# Tuning a nanobody against a helix-turn-helix protein

Our target is a helix-turn-helix protein, or possibly one domain of it: MPDVNLPAYPLLEQILKLKGFSLQPMYSNREVAEIFGVSIRAIQDRIKRGGLTPRNLPGRARFLPLDLEQFLANSLKTIR

Our binder begins as this nanobody: EVQLQASGGGFVQPGGSLRLSCAASGYTIGRVSMGWFRQAPGKEREFVSAIESSGGGGTYYADSVKGRFTISRDNSKNTVYLQMNSLRAEDTATYYCAPLFSYRGILVLPDFIYWGQGTQVTVSS

This is the structural model for those sequences.
Amino acid sequence: MPDVNLPAYPLLEQILKLKGFSLQPMYSNREVAEIFGVSIRAIQDRIKRGGLTPRNLPGRARFLPLDLEQFLANSLKTIR
Amino acid sequence: EVQLQASGGGFVQPGGSLRLSCAASGYTIGRVSMGWFRQAPGKEREFVSAIESSGGGGTYYADSVKGRFTISRDNSKNTVYLQMNSLRAEDTATYYCAPLFSYRGILVLPDFIYWGQGTQVTVSS
Repeated sequence: MPDVNLPAYPLLEQILKLKGFSLQPMYSNREVAEIFGVSIRAIQDRIKRGGLTPRNLPGRARFLPLDLEQFLANSLKTIR
Repeated sequence: EVQLQASGGGFVQPGGSLRLSCAASGYTIGRVSMGWFRQAPGKEREFVSAIESSGGGGTYYADSVKGRFTISRDNSKNTVYLQMNSLRAEDTATYYCAPLFSYRGILVLPDFIYWGQGTQVTVSS
């Protein structure tokens, strides 16, 4: 089903809203680093370890929003 | 651009008190849950306290600080505070604040968040 009017990316959208960024159809390594507030090296390390898997996309784009949402969901710690 | 600035650290004697501040720019602090964390040299960063977003949200404390520390929020100043009383040598650490996110009804923190510089608290005789 189309995801009209539903939060398709609940973690990513919270981060984007906090940072004042709009949701994009695709993201480069640099854009992901900026959104997550980490170095490009940190993103490259996560790619190397298999936490993020880059796609063959046009230009410098390497990730879809779904890829970022899945990565965030797999990287959570609960507050205890 | 969103920025969180922790401040208010310093040197204090055992049994003393300090109040830390976490001032936000670029967003409204009452719309986000906020957490305090600390890291002593050679130790992993640990949770200290959290306050849920506005609207009657709860407060949470690590067992080691419960009863001595109080987290609070002043929305008019866009700031979260950590009142630290009855300080002990073991409270010596760099203190950081960070936004917390809601996922499936629980507060969570992604493990990659950039923590910034923090504010140093030193408790010694």

Let's look at the site. The target's helices offer hydrophobic side chains, including Leu11, Ile15, Leu18, Phe36, Phe71 and Leu72, among polar ones such as Gln14 and Arg46. Its loop residue Leu76 leads into a strand running from Lys77 to Arg80. We number each chain sequentially, without an antibody scheme.

Every gain, loss and tie here, like every structure, is computed rather than measured. Each variant is built on the running best and compared with it. At first that means the starting nanobody, which cannot be placed on the target with confidence.

## 1. Y103T

The predicted outcome of Y103T for engagement of the target is a loss. This mutation trades a large aromatic side chain in the binder's CDR3 loop for a small polar one. The ring may supply useful surface, but neither design has a reliable pose in which to check. We keep the start.

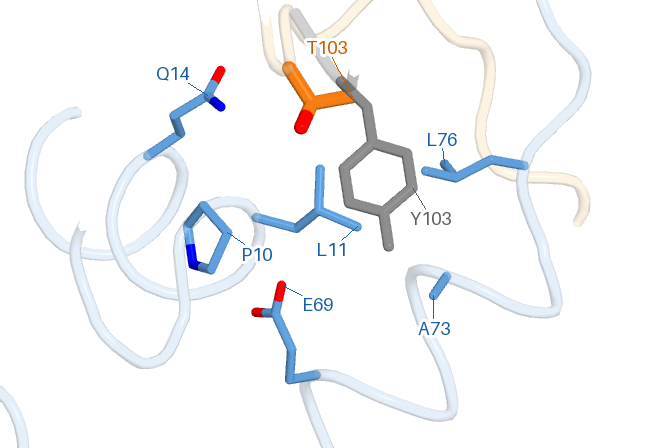
Y103T, with the old side chain in gray, the new one in orange, and target residues including Pro10, Leu11 and Leu76 in blue. These views use one predicted model apiece and draw its polar contacts as dashes; the discussion ignores those that don't recur across predictions.

## 2. Y27Q/F101V/Y103T

Predicted binding with Y27Q/F101V/Y103T worsens. The binder gives up aromatic rings in both CDR1 and CDR3. Its placement is still uncertain, so we have no contacts to explain the loss, and we cannot divide the blame.

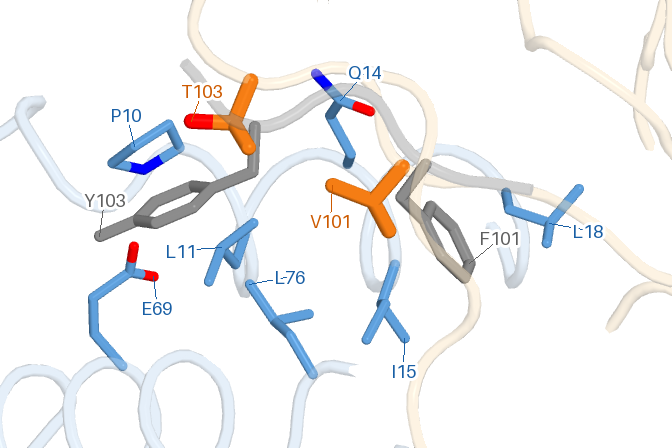
Y103T and F101V, with target residues including Leu11, Gln14, Ile15 and Leu18.

## 3. S102Q

Given S102Q, the variant is expected to far surpass the running best in binding the target. We now have a credible pose, in which Gln102 of CDR3 makes a backbone hydrogen bond to the target's Gln14. Such a bond does not require glutamine, so it hardly explains so large a gain; perhaps the mutation changes how the loop settles. We carry S102Q forward.

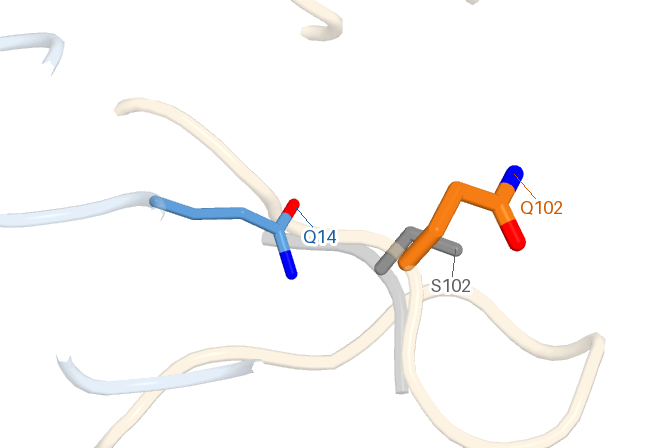
S102Q beside the target's Gln14.

## 4. Y27P/Y103F/Y114V

The computed outcome of Y27P/Y103F/Y114V is a large loss. The binder's Tyr27 rests on target Leu18, whereas Pro27 finds no lasting partner. Its Tyr114 forms a hydrogen bond with target Phe36, backbone to backbone, whereas Val114 only grazes target Gly37 and Val38. Its Phe103 keeps the tyrosine's contacts, so the other two mutations are likelier culprits, though neither is isolated.

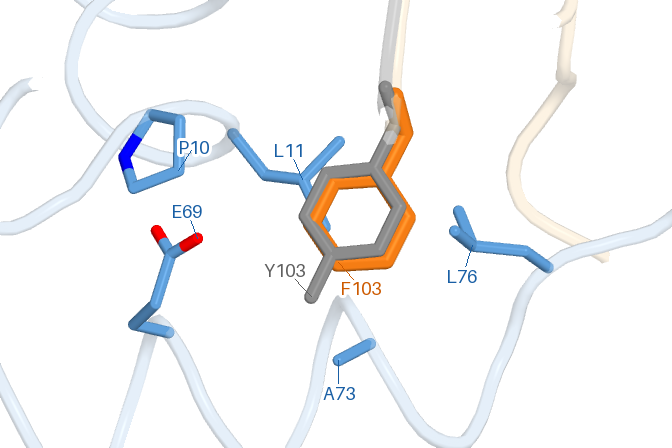
Y103F, with target residues including Pro10, Leu11, Ala73 and Leu76.

## 5. R104N/V108A/I113V

Modelled binding with R104N/V108A/I113V worsens sharply. Binder position 104 has no persistent contact either way, and Ala108 still meets target Leu76. The binder's Ile113, however, nestles against target Ile15, Phe36 and Leu72, and the shorter valine holds none of them. That lost hydrophobic packing is a plausible cause, although all three mutations could contribute.

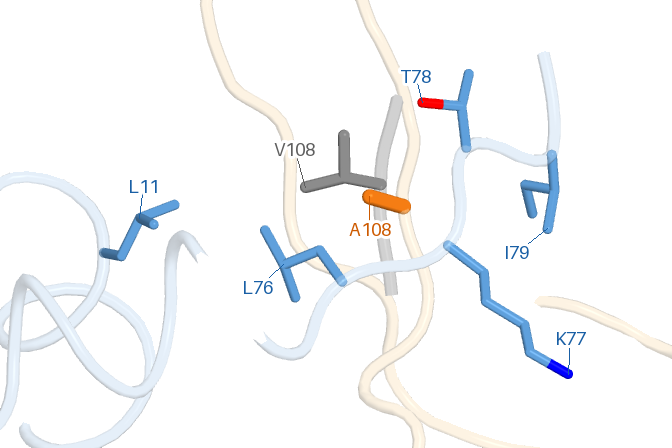
V108A, with the target's Leu11 and Leu76 through Ile79.

## 6. Y114D

Given Y114D, the variant is expected to fall far short of the running best in binding. The backbone bond to target Phe36 disappears, and the binder's Asp114 merely brushes target Gly37. Why should a side chain matter to a backbone bond? The bulky tyrosine may hold this end of CDR3 in position. A new salt bridge from binder Asp111 to target Arg46 does not rescue the variant.

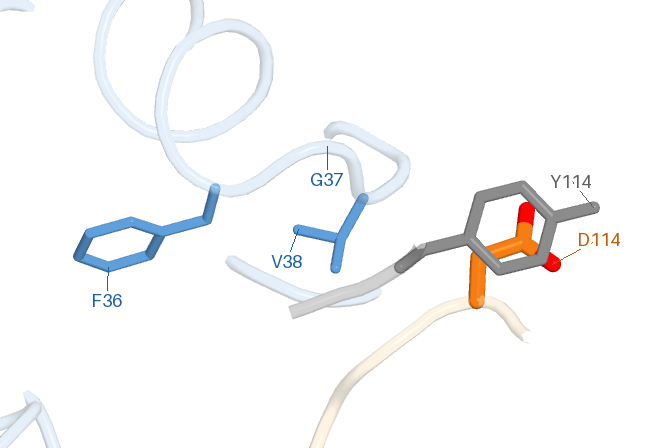
Y114D beside the target's Phe36, Gly37 and Val38.

## 7. Y114R

The predicted outcome of Y114R is a large loss of engagement. Where the binder's Tyr114 bonded to target Phe36, we now cannot even place the nanobody reliably. Both charges fare badly here, which suggests that the trouble lies in losing the tyrosine.

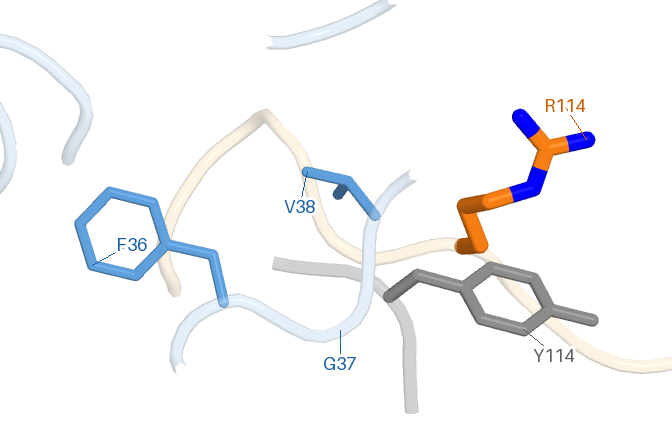
Y114R beside the target's Phe36, Gly37 and Val38.

## 8. F101Y

Computed binding with F101Y worsens greatly. The binder's ring lies against target Gln14, Ile15 and Leu18 both before and after, so its own contacts do not explain the drop. The added hydroxyl may be poorly tolerated on this largely nonpolar patch. Other contacts change too: binder Pro110 leaves target Leu76, and binder Tyr60 leaves target Arg80.

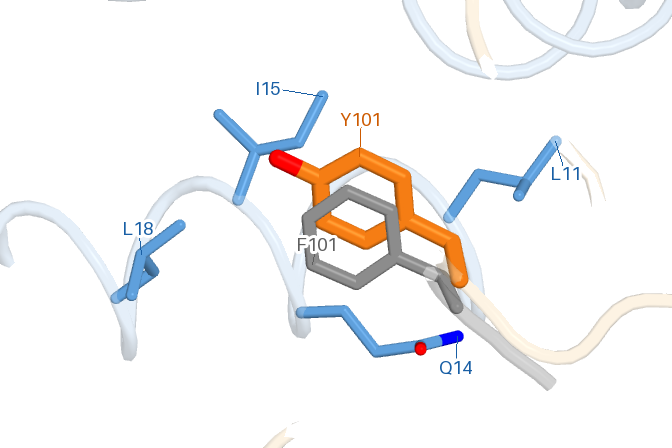
F101Y, with the target's Leu11, Gln14, Ile15 and Leu18.

## 9. F101H

Given F101H, we expect binding far below that of the running best. The phenylalanine's packing against target Gln14, Ile15 and Leu18 gives way to a complex too uncertain to interpret. Histidine and tyrosine are both more polar than phenylalanine, so we can infer a preference for a nonpolar ring.

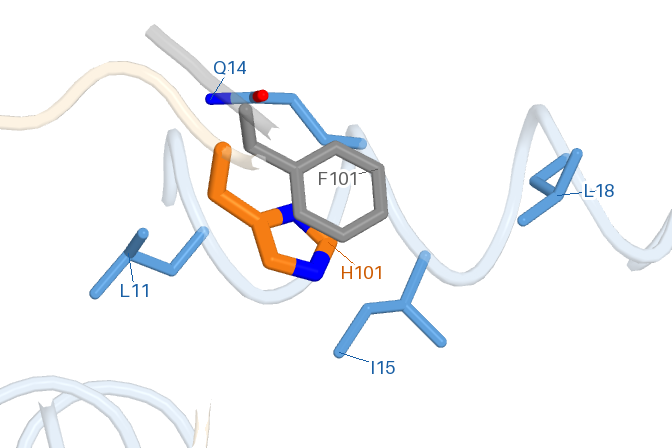
F101H, with the target's Leu11, Gln14, Ile15 and Leu18.

## 10. F112L

The modelled outcome of F112L is essentially no change. The binder's Phe112 sits among target Phe36, Val38, Ala42, Ile43, Arg46 and Phe71; of these, leucine keeps Val38, Arg46 and Phe71. New contacts may compensate, as binder Val2 reaches target Leu18 and binder Tyr114 gains a backbone hydrogen bond to target Lys19. With no clear gain, the phenylalanine stays.

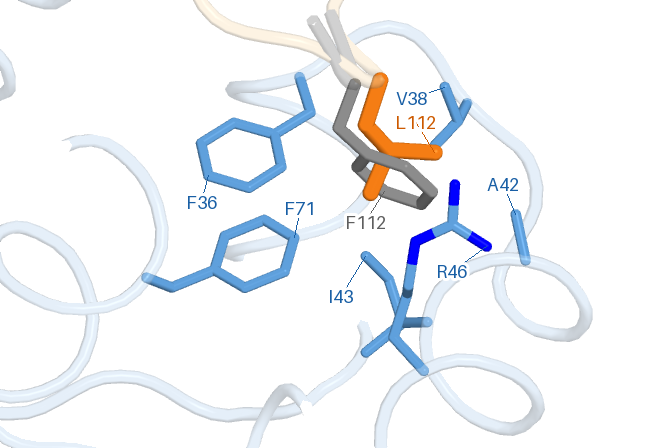
F112L among target residues including Phe36, Val38, Arg46 and Phe71.

## 11. P110L

Predicted binding with P110L improves. The binder's Pro110 touches target Leu72 and Leu76, and leucine keeps both while extending to target Leu11 and Ile15. Filling this hydrophobic patch more completely seems to outweigh the loss of backbone hydrogen bonds to target Ser75 and Lys77. P110L joins the running best.

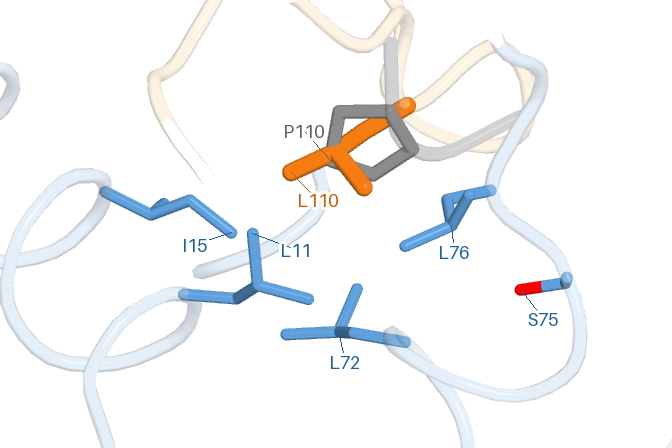
P110L among target residues including Leu11, Ile15, Leu72 and Leu76.

## 12. I106R

Given I106R, the variant is expected to surpass the running best in binding. Ile106 of CDR3 simply leans on target Thr78; arginine, with its long stem and polar tip, preserves that contact and adds a hydrogen bond. Target Arg80 also gains hydrogen bonds from the binder's Tyr60 and Leu107 backbone, so the benefit may come from a better fit along the strand. We keep I106R.

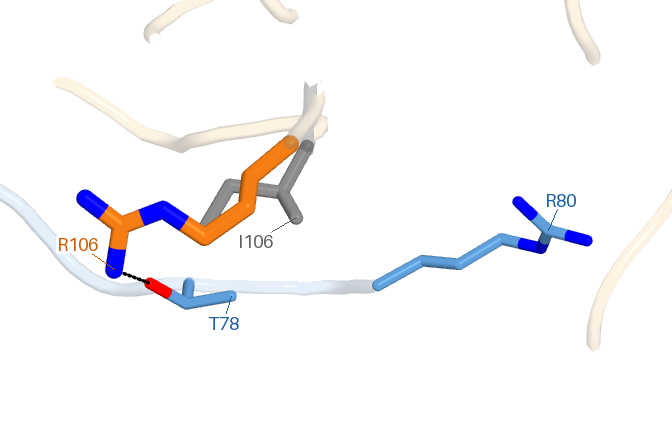
I106R beside the target's Thr78 and Arg80.

## 13. G26A/R106K/Y114D

The computed outcome of G26A/R106K/Y114D is a loss. Position 26 in CDR1 only skims target Leu18 either way. The binder's Lys106 lies against target Thr78 and Arg80 without the hydrogen bond, and its Asp114 loses the bond to target Phe36. Y114D was harmful alone, making it a suspect, but we cannot separate the contributions here.

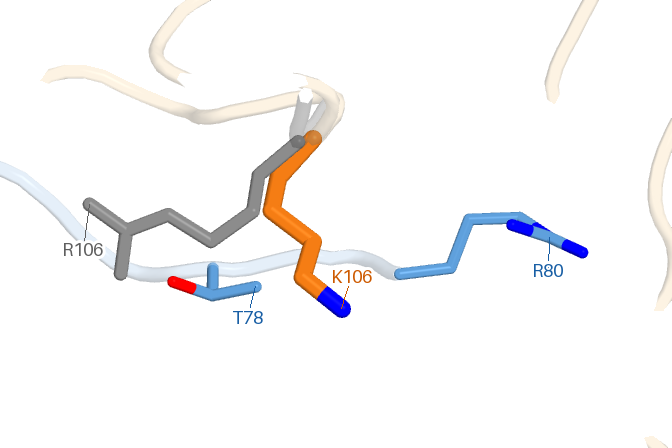
R106K beside the target's Thr78 and Arg80.

## 14. Y103A/R106G/Y114P

Modelled binding with Y103A/R106G/Y114P worsens steeply. The binder's Tyr103 covers target Pro10, Leu11, Ala73 and Leu76, while alanine scarcely reaches the last of these. Its Gly106 lets go of target Thr78, and its Pro114, which has no backbone NH, no longer bonds to target Phe36. The whole pose shifts, plausibly because several separate anchors weaken together.

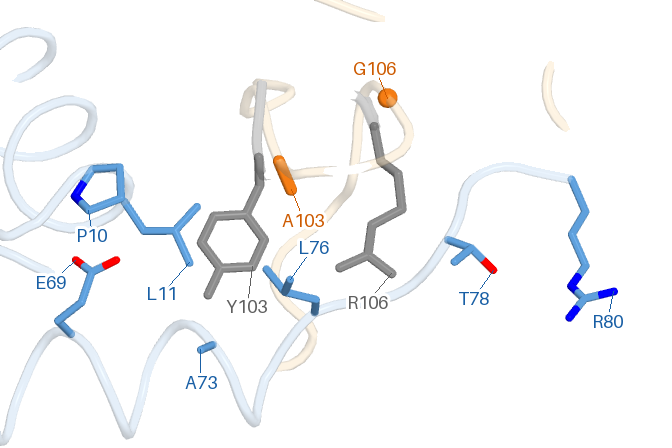
Y103A and R106G, with target residues including Pro10, Leu11, Leu76 and Thr78.

## 15. Q102D

Given Q102D, the variant is expected to roughly equal the running best in binding. The backbone hydrogen bond to target Gln14 survives the shorter, charged side chain, which may be why little changes. Binder Val2 slips off target Leu18 at no evident cost. The running best stays as it is.

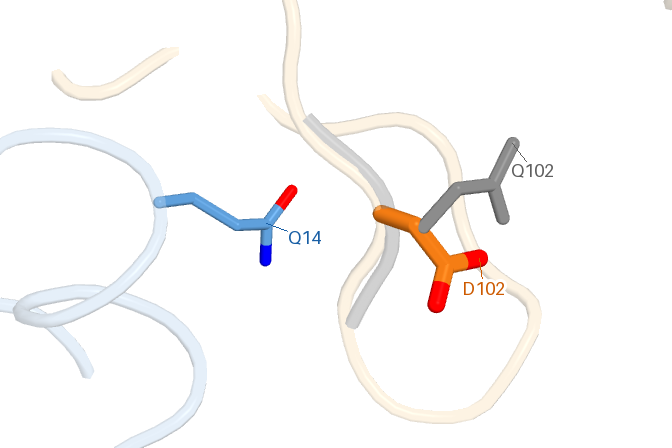
Q102D beside the target's Gln14.

## 16. G30S/Q102N/D111P

The predicted outcome of G30S/Q102N/D111P is an improvement. Position 30 in CDR1 has no stable target contact before or after, and the binder's Asn102 retains the backbone bond to target Gln14. At binder position 111, a salt bridge with target Lys77 is exchanged for packing against target Ser75 and Leu76. Proline may also stiffen the loop helpfully, but no variant tests it alone. All three mutations go forward.

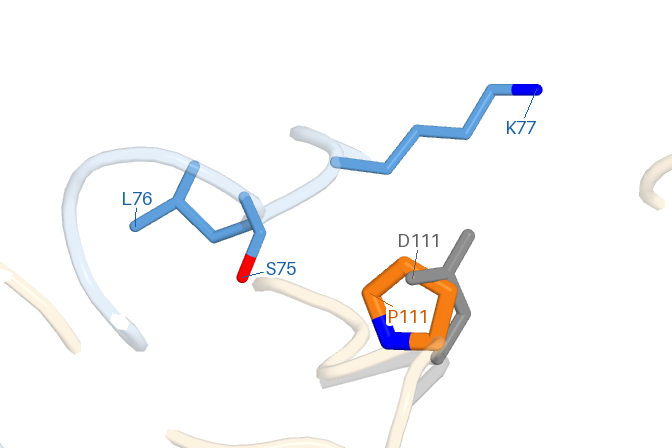
D111P beside the target's Ser75, Leu76 and Lys77.

## 17. Y103F/L107F/L109G

Computed binding with Y103F/L107F/L109G worsens greatly. The binder's Phe103 keeps the same partners, and its Phe107 retains backbone bonds to target Ile79 and Arg80 while adding packing there. Its Gly109 still bonds to target Lys77 but has no side chain to lay against target Ile79. That gap, with glycine's flexibility, could loosen the strand pairing, although we cannot clear either phenylalanine.

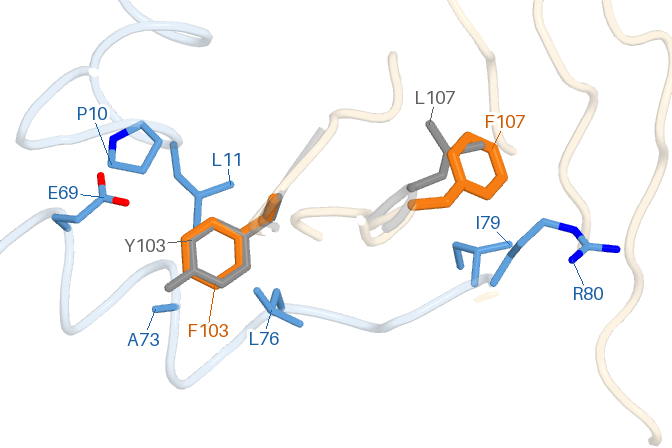
Y103F and L107F, with target residues including Pro10, Leu11, Ile79 and Arg80.

## What this target wants from a binder

The best design overall is variant 16, predicted to bind far better than the start. It carries G30S/S102N/I106R/P110L/D111P.

Here is its sequence: EVQLQASGGGFVQPGGSLRLSCAASGYTISRVSMGWFRQAPGKEREFVSAIESSGGGGTYYADSVKGRFTISRDNSKNTVYLQMNSLRAEDTATYYCAPLFNYRGRLVLLPFIYWGQGTQVTVSS

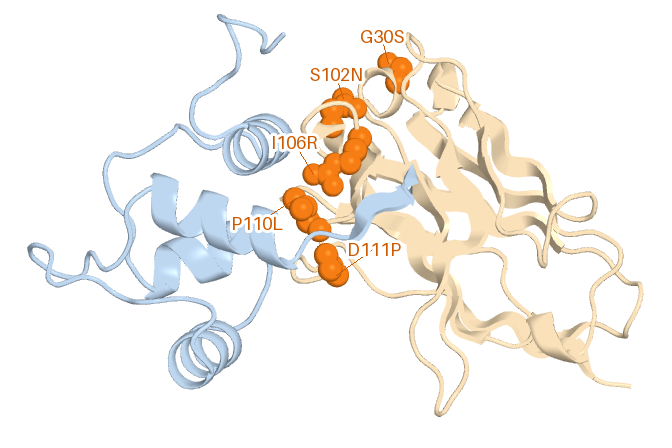
The final complex, with the target in pale blue, the binder in pale orange, and side chains that differ from the start as orange spheres.

So what do the predictions favor? First, a CDR3 that covers the target's helices with hydrophobic side chains. The binder's Phe101 meets target Leu18, its Tyr103 covers target Pro10 and Leu11, its Leu110 spans target Leu11, Ile15, Leu72 and Leu76, and its Ile113 reaches target Ile15 and Phe36. Binder position 112 accepts phenylalanine or leucine.

Second, they favor well-supported backbone hydrogen bonds. The binder's Leu107 and Leu109 pair with the target's strand, with its Arg106 bonding to target Thr78 alongside, and its Tyr114 holds the backbone of target Phe36. Glutamine, aspartate and asparagine at binder position 102 all keep the bond to target Gln14, and proline fits at 111. The framework contributes too, with Phe37 and Phe47 against target Ile79 and Tyr60 against target Arg80.

Finally, the predictions argue against more polar rings at binder position 101, threonine at 103, and replacing Tyr114. With less certainty, since those mutations come in groups, they also discourage shrinking the binder's Leu109 or Ile113. And a new salt bridge is no guarantee: the one to target Arg46 appears only in variants predicted to bind far worse.